# Antibody Fv variants against a bacterial DUF5872 domain-containing protein

An aspartate set among the lysines and arginines of a helix marked the site that an antibody Fv contacted on a bacterial DUF5872 domain-containing protein. All structures and binding effects described here were computed and would need to be confirmed by experiment.

Target sequence: MPSKKSFKRSKRSSKGKKSRGLKKTQGRLKLSKITRSPIKGKKLRAHFSDGTHTDFGAAGMSDYTKHKDSDRMKRYLSRHRKRENWKSPKTPGALSRWVLWNKPSLRDSIRDYKKRFNL

Starting Fv: VH: QVQLVQSGAEVKKPGASVKVSCKASGYTFTRHNMHWVRQAPGQGLEWMGYINPENGNTKYNEKFKGKATMTSDTSASTAYMELSSLRSDDTAVYYCARVSLISRGGLDYWGQGTTVTVSS VL: DIVMTQSPSTLSASVGDRVTITCKASQSISNYLAWYQQKPGKAPKLLISDAKTLQSGVPSRFSGSGSGTEFTLTISSLQPDDFATYFCQQNVIFVRTFGQGTKLEIK

Computed backbone of the complex, before any changes:
């Protein structure tokens, strides 16, 4: 079996070449950008480094970055907590939770979303 | 059995300060914002602001910025409101009130009120 | 601020009467309206939230209606316990405002 599966990767100087600086975030998902959603009824689109996207937020509805009312945010969290997986960053529920219903600023919310999920 | 118990009545001279307390029980204190509402003698209700006890953030009615300071102590499940530079027109009953998470913003439980009287 | 105007300011009625109290908003508040009852020397009590939703423990003779800028509180058959002052309140924005109140008195 001449399969160099795997082993060939060692031959590239390897072996010694696996320095910490060369082992970047290969395979790690990144958030590339957030744009307006082209989908009717959705506010925003998150674009990811793997070429996928997620549309999130109901168009025509307010959100915490707009009203900045923490009473409304606490009610939103209370209603959605059991229905959505806020730990799965690419889901519409998680994006709404961390981008639209997190901090009063959209910019700060996006920054926190990226930090929370290492994106 | 949600309960909000406020500190007792206060009589103050003009220029003094007063700090009203509101001790909460029967629910998770940090999950609900606490609002403050005043009622001058013979008058209606006036919203003053709220505190988010989870992080200490406040929102004030502009009328009371510089007059009122809202704080909380999560370890004591207690909200506070301090009124500075008291004047006779600060004489009122001051209520704390909890916001519902079931209704869209209803104030579902209220303290008994604290009467603050400002007279020379 | 969003101004909430109640009418009438004072209402005289007898036990058994049907009464209606009106609340008008200076701009649309959708259904972000609450009604409170206050008896002398007591804190306000939440009766109705979201314009129409009765709070737990509130008698079914109380009802709310309206959306946008005009709202009503109706008591279908007045009881002795219902003589009090009633306030509407908007919370469509974080700066909450109350109506001036309607005092419901025994005739």
């Amino acid at each position: 079996m001449p399969s160099k599966k795997s082993f060939k990767r060692s031959k590239r100087s390897s072996k010694g070449k696996k320095s910490r600086g060369l082992k970047k975030t290969q395979g790690r998902l990144k958030l590339s950008k957030i744009t307006r959603s082209p989908i009717k009824g959705k506010k925003l689109r998150a674009h990811f480094s793997d070429g996928t996207h997620t549309d999130f937020g109901a168009a025509g509805m307010s959100d915490y970055t707009k009203h900045k009312d923490s009473d409304r945010m606490k009610r939103y969290l209370s209603r959605h907590r059991k229905r959505e997986n806020w730990k799965s960053p690419k889901t519409p529920g998680a994006l709404s939770r961390w981008v639209l219903w997190n901090k009063p600023s959209l910019r700060d919310s996006i920054r926190d979303y990226k930090k929370r999920f290492n994106l | 059995q949600v309960q909000l118990v406020q500190s007792g009545a206060e009589v103050k001279k003009p220029g003094a300060s007063v700090k009203v307390s509101c001790k909460a029980s029967g629910y998770t204190f940090t999950r609900h914002n606490m609002h403050w509402v005043r009622q001058a003698p013979g008058q209606g209700l006036e919203w003053m602001g709220y505190i988010n006890p989870e992080n200490g953030n406040t929102k004030y009615n502009e009328k009371f910025k510089g007059k009122a300071t809202m704080t909380s102590d999560t370890s004591a499940s207690t909200a506070y409101m301090e009124l500075s530079s008291l004047r006779s027109d600060d004489t009122a009953v001051y209520y704390c009130a909890r916001v519902s998470l079931i209704s869209r913003g209803g104030l579902d439980y209220w303290g008994q009120g604290t009467t603050v009287t400002v007279s020379s | 601020d969003i101004v909430m105007t109640q009418s009438p300011s004072t209402l005289s009625a007898s036990v058994g009467d049907r009464v209606t109290i009106t609340c008008k908003a200076s701009q649309s508040i959708s259904n972000y309206l609450a009604w409170y009852q206050q008896k002398p020397g007591k804190a306000p009590k939440l009766l109705i939230s979201d314009a129409k939703t009765l709070q737990s423990g509130v008698p079914s003779r109380f009802s709310g209606s309206g959306s946008g800028t005009e709202f009503t509180l109706t008591i279908s058959s007045l009881q002795p316990d219902d003589f009090a002052t009633y306030f509407c309140q908007q919370n469509v924005i974080f700066v909450r405002t109350f109506g001036q109140g309607t005092k419901l008195e025994i005739k």

Binder residues carry the prefix H: (heavy chain) or L: (light chain), and target residues have none. Numbering is sequential along each chain and follows no antibody scheme.

In the starting model, D71 formed hydrogen bonds with H:N33 and H:H35, made a salt bridge with L:R96 and lay against H:V99. K74 met the H:T30 backbone, H:N52 and H:E54, while H:L101 rested across K74 and S78. Each candidate was compared with the parent sequence, the best design up to that point.

## 1. L:R96K

Versus the parent sequence, L:R96K was predicted to bind about equally well. In CDR-L3, lysine kept the salt bridge that arginine had made with D71 and also reached D69, while H:Y50 gained contacts with both aspartates. Either cation appeared to suit this acidic spot, and the mutation was not adopted here.

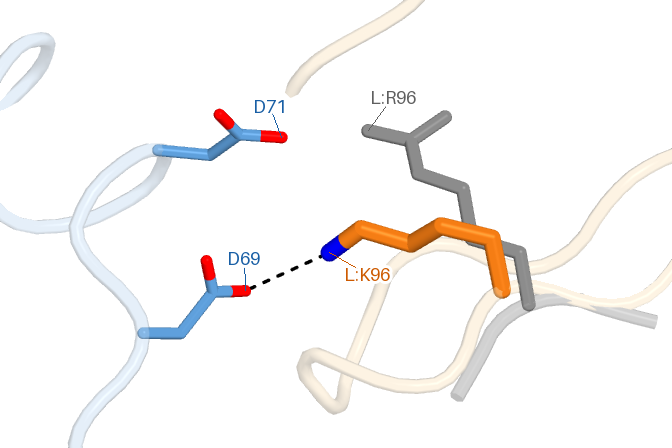
L:R96K near D69 and D71, with the old side chain in gray, the new one in orange and target residues in blue. Here and below, any dashes link polar atoms that lie close in one sampled model; only those that persist from model to model count as bonds in the text.

## 2. H:N33L

The computed effect of H:N33L on binding was strongly unfavorable. This CDR-H1 asparagine had hydrogen-bonded to S70 and D71 and leaned on K74, whereas the variant could not be placed reliably. Leucine is similar in size but lacks the amide, so lost hydrogen bonding was the likely cause. H:N33 was retained.

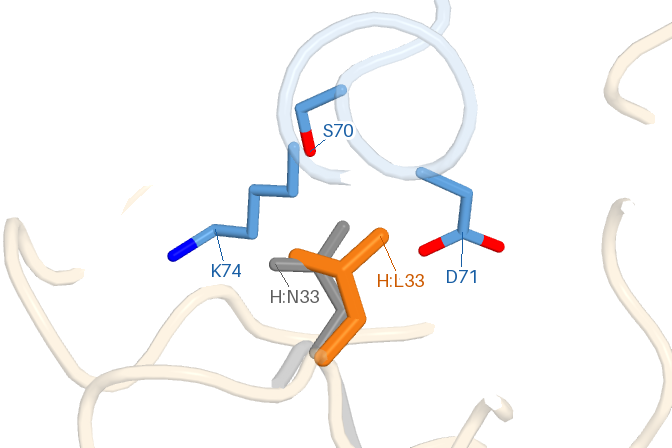
H:N33L overlaid on the parent pose, with target S70, D71 and K74.

## 3. H:L101H

After H:L101H, the binder was expected to bind more loosely. The CDR-H3 leucine had covered K74 and S78, and histidine yielded no dependable binding geometry. A flat, polar ring may have fitted the hydrocarbon stem of K74 less well. The parent sequence stood.

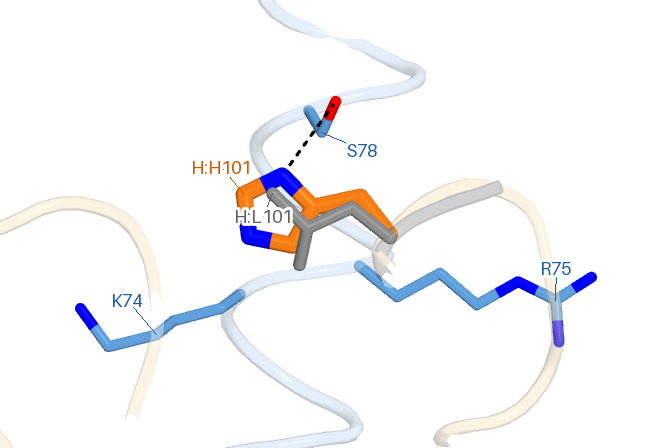
H:L101H beside target K74, R75 and S78.

## 4. H:K59E + H:L101E + L:N91E

With H:K59E + H:L101E + L:N91E, predicted binding weakened sharply. H:K59 had only grazed K68, as had L:N91 with R72, while H:L101 had supplied packing against K74 and S78. Glutamates might seem to complement this basic surface, yet no credible complex emerged. Charging the leucine position was a plausible cost, although the mutations were not separated. None was kept.

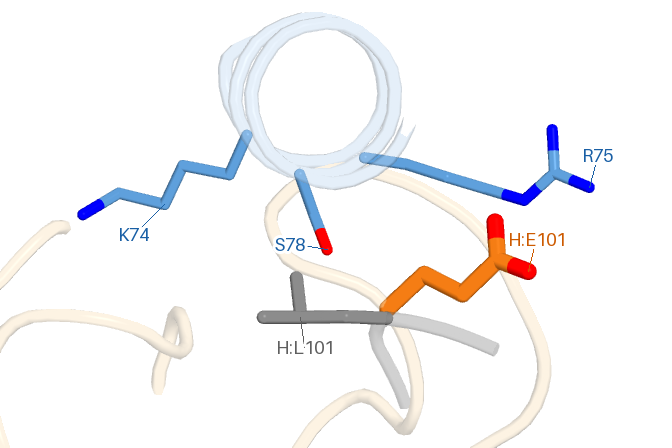
H:L101E overlaid on the parent pose, with target K74, R75 and S78.

## 5. H:S103N

Bearing H:S103N, the binder was predicted to bind the target more strongly. This CDR-H3 position traded a backbone hydrogen bond with R75 for a marginal contact. Elsewhere, H:Y50 engaged D69 and D71, H:N33 hydrogen-bonded to K74, and H:R104 no longer lay close to the like-charged R75. These changes may have outweighed the loss of the H:E54 salt bridge to K74 and the L:V92 backbone bond to R72. The candidate became the parent sequence.

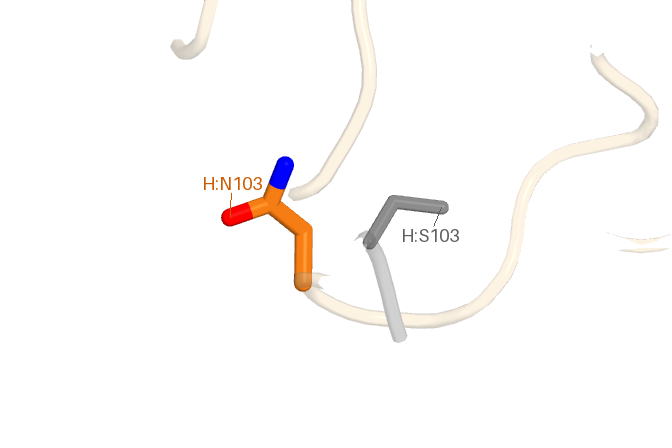
Close-up of H:S103N.

## 6. H:V99R

In the H:V99R variant, the modelled interaction with the target was greatly weakened. Valine had sat against D71 at the start of CDR-H3, and the variant gave no trustworthy pose. Although arginine can pair with aspartate, it was probably too bulky here and may have been repelled by nearby R72, K74 and R75. It was discarded.

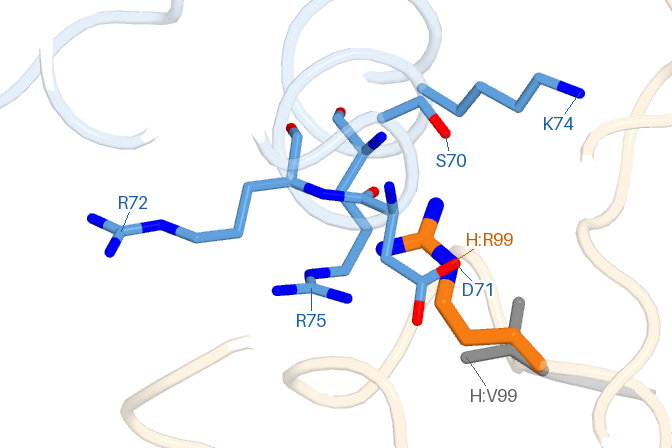
H:V99R overlaid on the parent pose, with target S70, D71, R72, K74 and R75.

## 7. H:I102G + L:Y32F

Versus the parent sequence, H:I102G + L:Y32F was predicted to bind far worse. H:I102 had made only slight contact with R75, and L:Y32 with R72, and the variant's placement was uncertain. Those contacts did not explain so large a drop. Glycine may have loosened CDR-H3, or the CDR-L1 tyrosine's hydroxyl may have mattered. Neither mutation was kept.

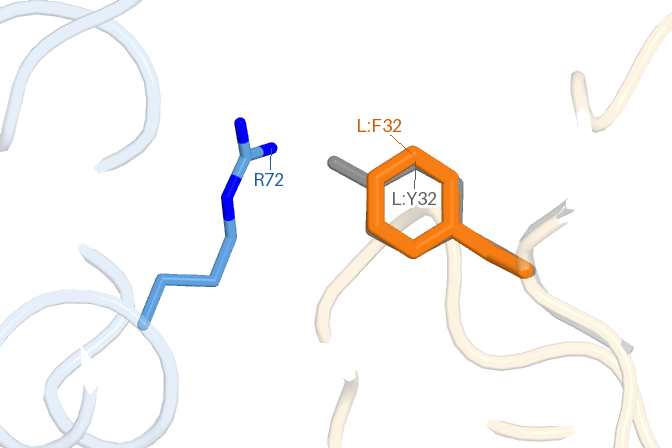
L:Y32F overlaid on the parent pose, with target R72.

## 8. H:I102S + L:V95P

The computed effect of H:I102S + L:V95P on binding was favorable. H:I102 had brushed R75, but neither L:V95 nor the new residues touched the target consistently. Elsewhere, H:E54 regained its salt bridge with K74, H:R31 settled against R81, and H:N33 packed against S70 while losing its hydrogen bond to K74. The benefit therefore seemed indirect, perhaps through proline stiffening CDR-L3. Both mutations were carried forward.

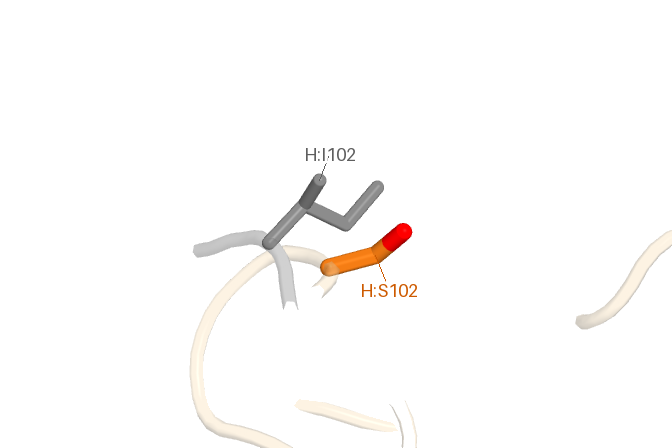
Close-up of H:I102S.

## 9. H:V99N + H:R104K + L:R96K

After H:V99N + H:R104K + L:R96K, the binder was expected to bind more tightly. H:N99 preserved valine's packing against D71 and added a hydrogen bond to it, as suits a compact amide beside a carboxylate. Like the arginines they replaced, H:K104 skimmed R75 and L:K96 paired with D69 and D71. L:Y32 gained a hydrogen bond to R72, while H:N103 lost a backbone bond to R75. No single mutation could be credited, and all three entered the parent sequence.

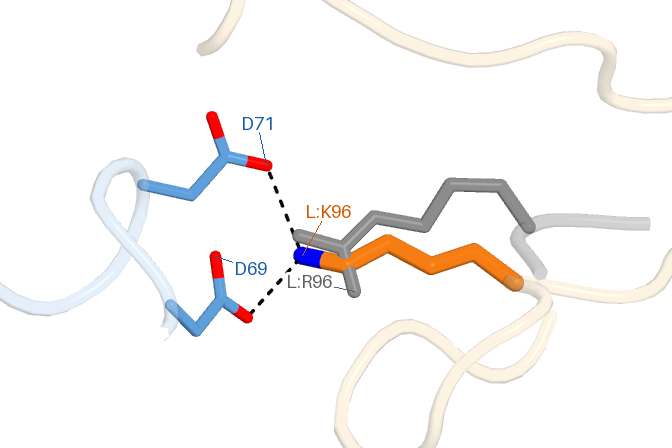
L:R96K beside target D69 and D71.

## 10. H:R31D + H:H32S

With H:R31D + H:H32S, predicted binding weakened. In CDR-H1, H:R31 had packed against R81 despite their shared charge. The shorter aspartate formed no salt bridge in exchange and merely grazed K74, as heavy position 32 did before and after. H:L101 also lost its packing against S78. Packing may thus have mattered more than charge repulsion, and the pair was dropped.

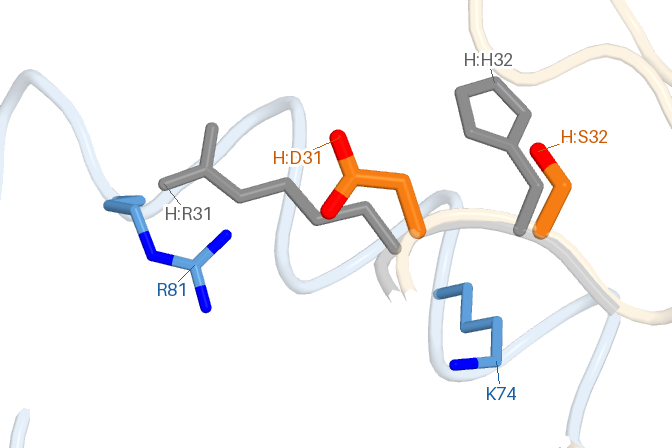
H:R31D + H:H32S beside target K74 and R81.

## 11. H:N99W + H:S100P

Bearing H:N99W + H:S100P, the binder was predicted to bind the target less strongly. Tryptophan still lay against D71 but lacked asparagine's hydrogen bond, and proline gave up serine's faint contact with R75. K74 lost its H:E54 salt bridge and H:N52 packing, which new contacts from H:N33 and H:N103 apparently failed to offset. Either mutation could have distorted CDR-H3, and neither was retained.

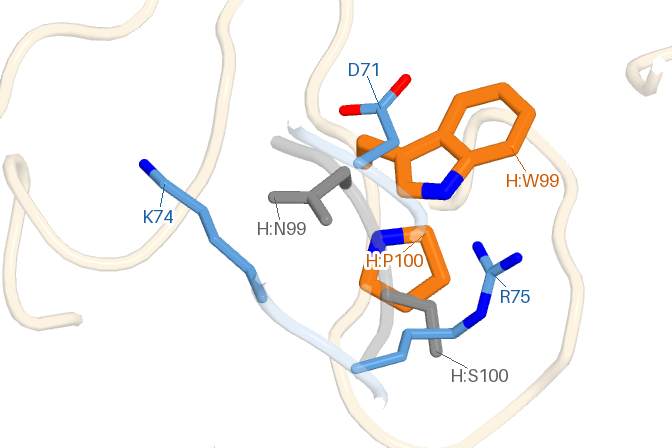
H:N99W + H:S100P beside target D71, K74 and R75.

## 12. H:K104R

In the H:K104R variant, the modelled interaction was severely weakened. Lysine had scarcely touched R75, and arginine made no lasting contact, yet the binder shifted on the target. The H:N99 hydrogen bond to D71 and H:N52 packing against K74 were lost. Because earlier parents had carried arginine, the preference for lysine probably depended on the surrounding sequence. H:K104 stayed.

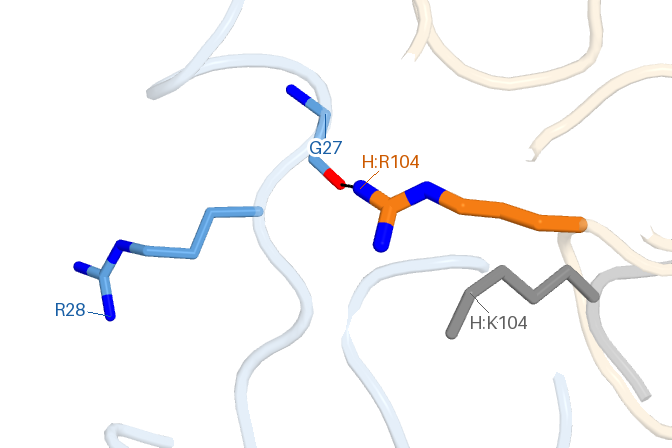
H:K104R with target G27 and R28, the parent binder overlaid on the variant's pose.

## 13. H:Y50V + H:L101Q + L:V92F

Versus the parent sequence, H:Y50V + H:L101Q + L:V92F was predicted to bind much worse. In CDR-H2, valine forfeited tyrosine's hydrogen bonds to D69 and S70 and hardly reached D71. H:Q101 hydrogen-bonded to S78 but no longer covered K74, and light position 92 remained peripheral. Despite gains at H:N33 and L:Y32, the H:E54 bridge to K74 and the H:N99 bond to D71 also disappeared. Several losses could have contributed, and the candidate was set aside.

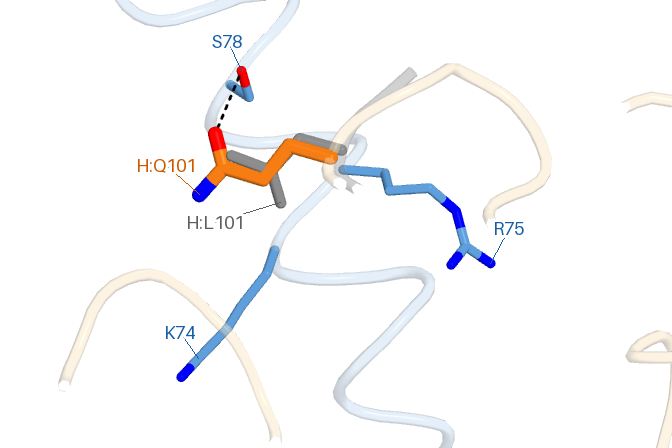
H:L101Q beside target K74, R75 and S78.

## 14. H:S102I

The computed effect of H:S102I on binding was essentially null. Both side chains made only glancing contact with R75. This tolerance suggested that L:V95P had driven the gain in candidate 8, although the background had since changed. Serine remained in the parent sequence.

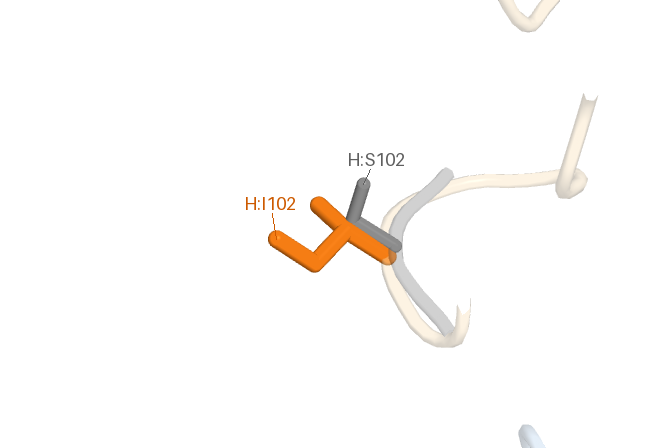
Close-up of H:S102I.

## 15. H:H32S + H:N99Y + L:F94Y

After H:H32S + H:N99Y + L:F94Y, the binder was expected to bind far more loosely. L:Y94 kept phenylalanine's packing against D69 and added hydrogen bonds to D69, D71 and the S70 backbone. However, H:Y50 lost its own bonds to D69 and S70, suggesting that the tyrosines competed. H:Y99 touched D71 without asparagine's hydrogen bond, and heavy position 32 stayed marginal to K74. These mutations were not adopted.

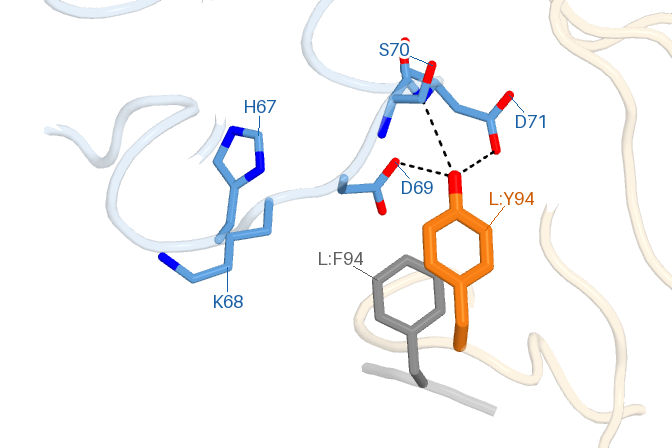
L:F94Y beside target H67, K68, D69, S70 and D71.

## Final design and interface preferences

Candidate 9 ranked highest, carrying H:V99N + H:I102S + H:S103N + H:R104K + L:V95P + L:R96K. It was predicted to bind far better than the starting Fv, and its interface was modelled with moderate confidence.

Final Fv: VH: QVQLVQSGAEVKKPGASVKVSCKASGYTFTRHNMHWVRQAPGQGLEWMGYINPENGNTKYNEKFKGKATMTSDTSASTAYMELSSLRSDDTAVYYCARNSLSNKGGLDYWGQGTTVTVSS VL: DIVMTQSPSTLSASVGDRVTITCKASQSISNYLAWYQQKPGKAPKLLISDAKTLQSGVPSRFSGSGSGTEFTLTISSLQPDDFATYFCQQNVIFPKTFGQGTKLEIK

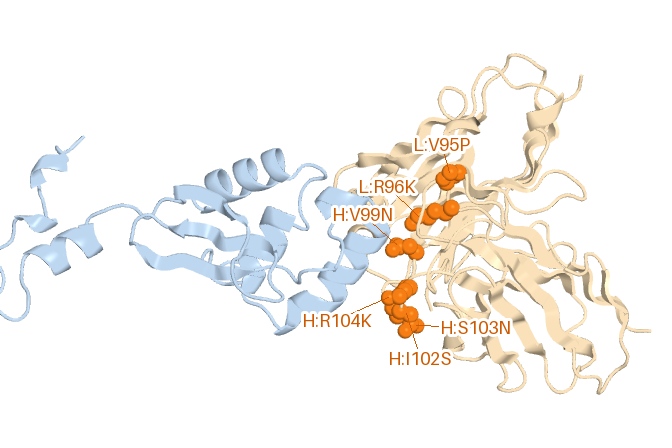
The final complex, with the target in pale blue, the binder in pale orange and side chains that differ from the start as orange spheres.

The predictions favored surrounding D71 with hydrogen-bond donors: compact amides at H:N33 and H:N99, alongside H:H35. The neighboring D69 was met by a cation at light position 96, the H:Y50 hydroxyl and the L:F94 ring. K74 was best served by polar contacts from H:T30, H:N52 and H:E54, together with aliphatic packing from H:L101. Residues with little direct contact also counted, notably H:N103, H:K104 and probably L:P95.

The predictions disfavored leucine at heavy position 33 and, in the final background, arginine at heavy position 104. Candidates with bulky residues at heavy position 99 or polar ones at heavy position 101 also ranked lower, though most carried other mutations. Adding acidic residues did not help despite the target's positive charge, and the models instead favored preserving the close fit around D71 and K74.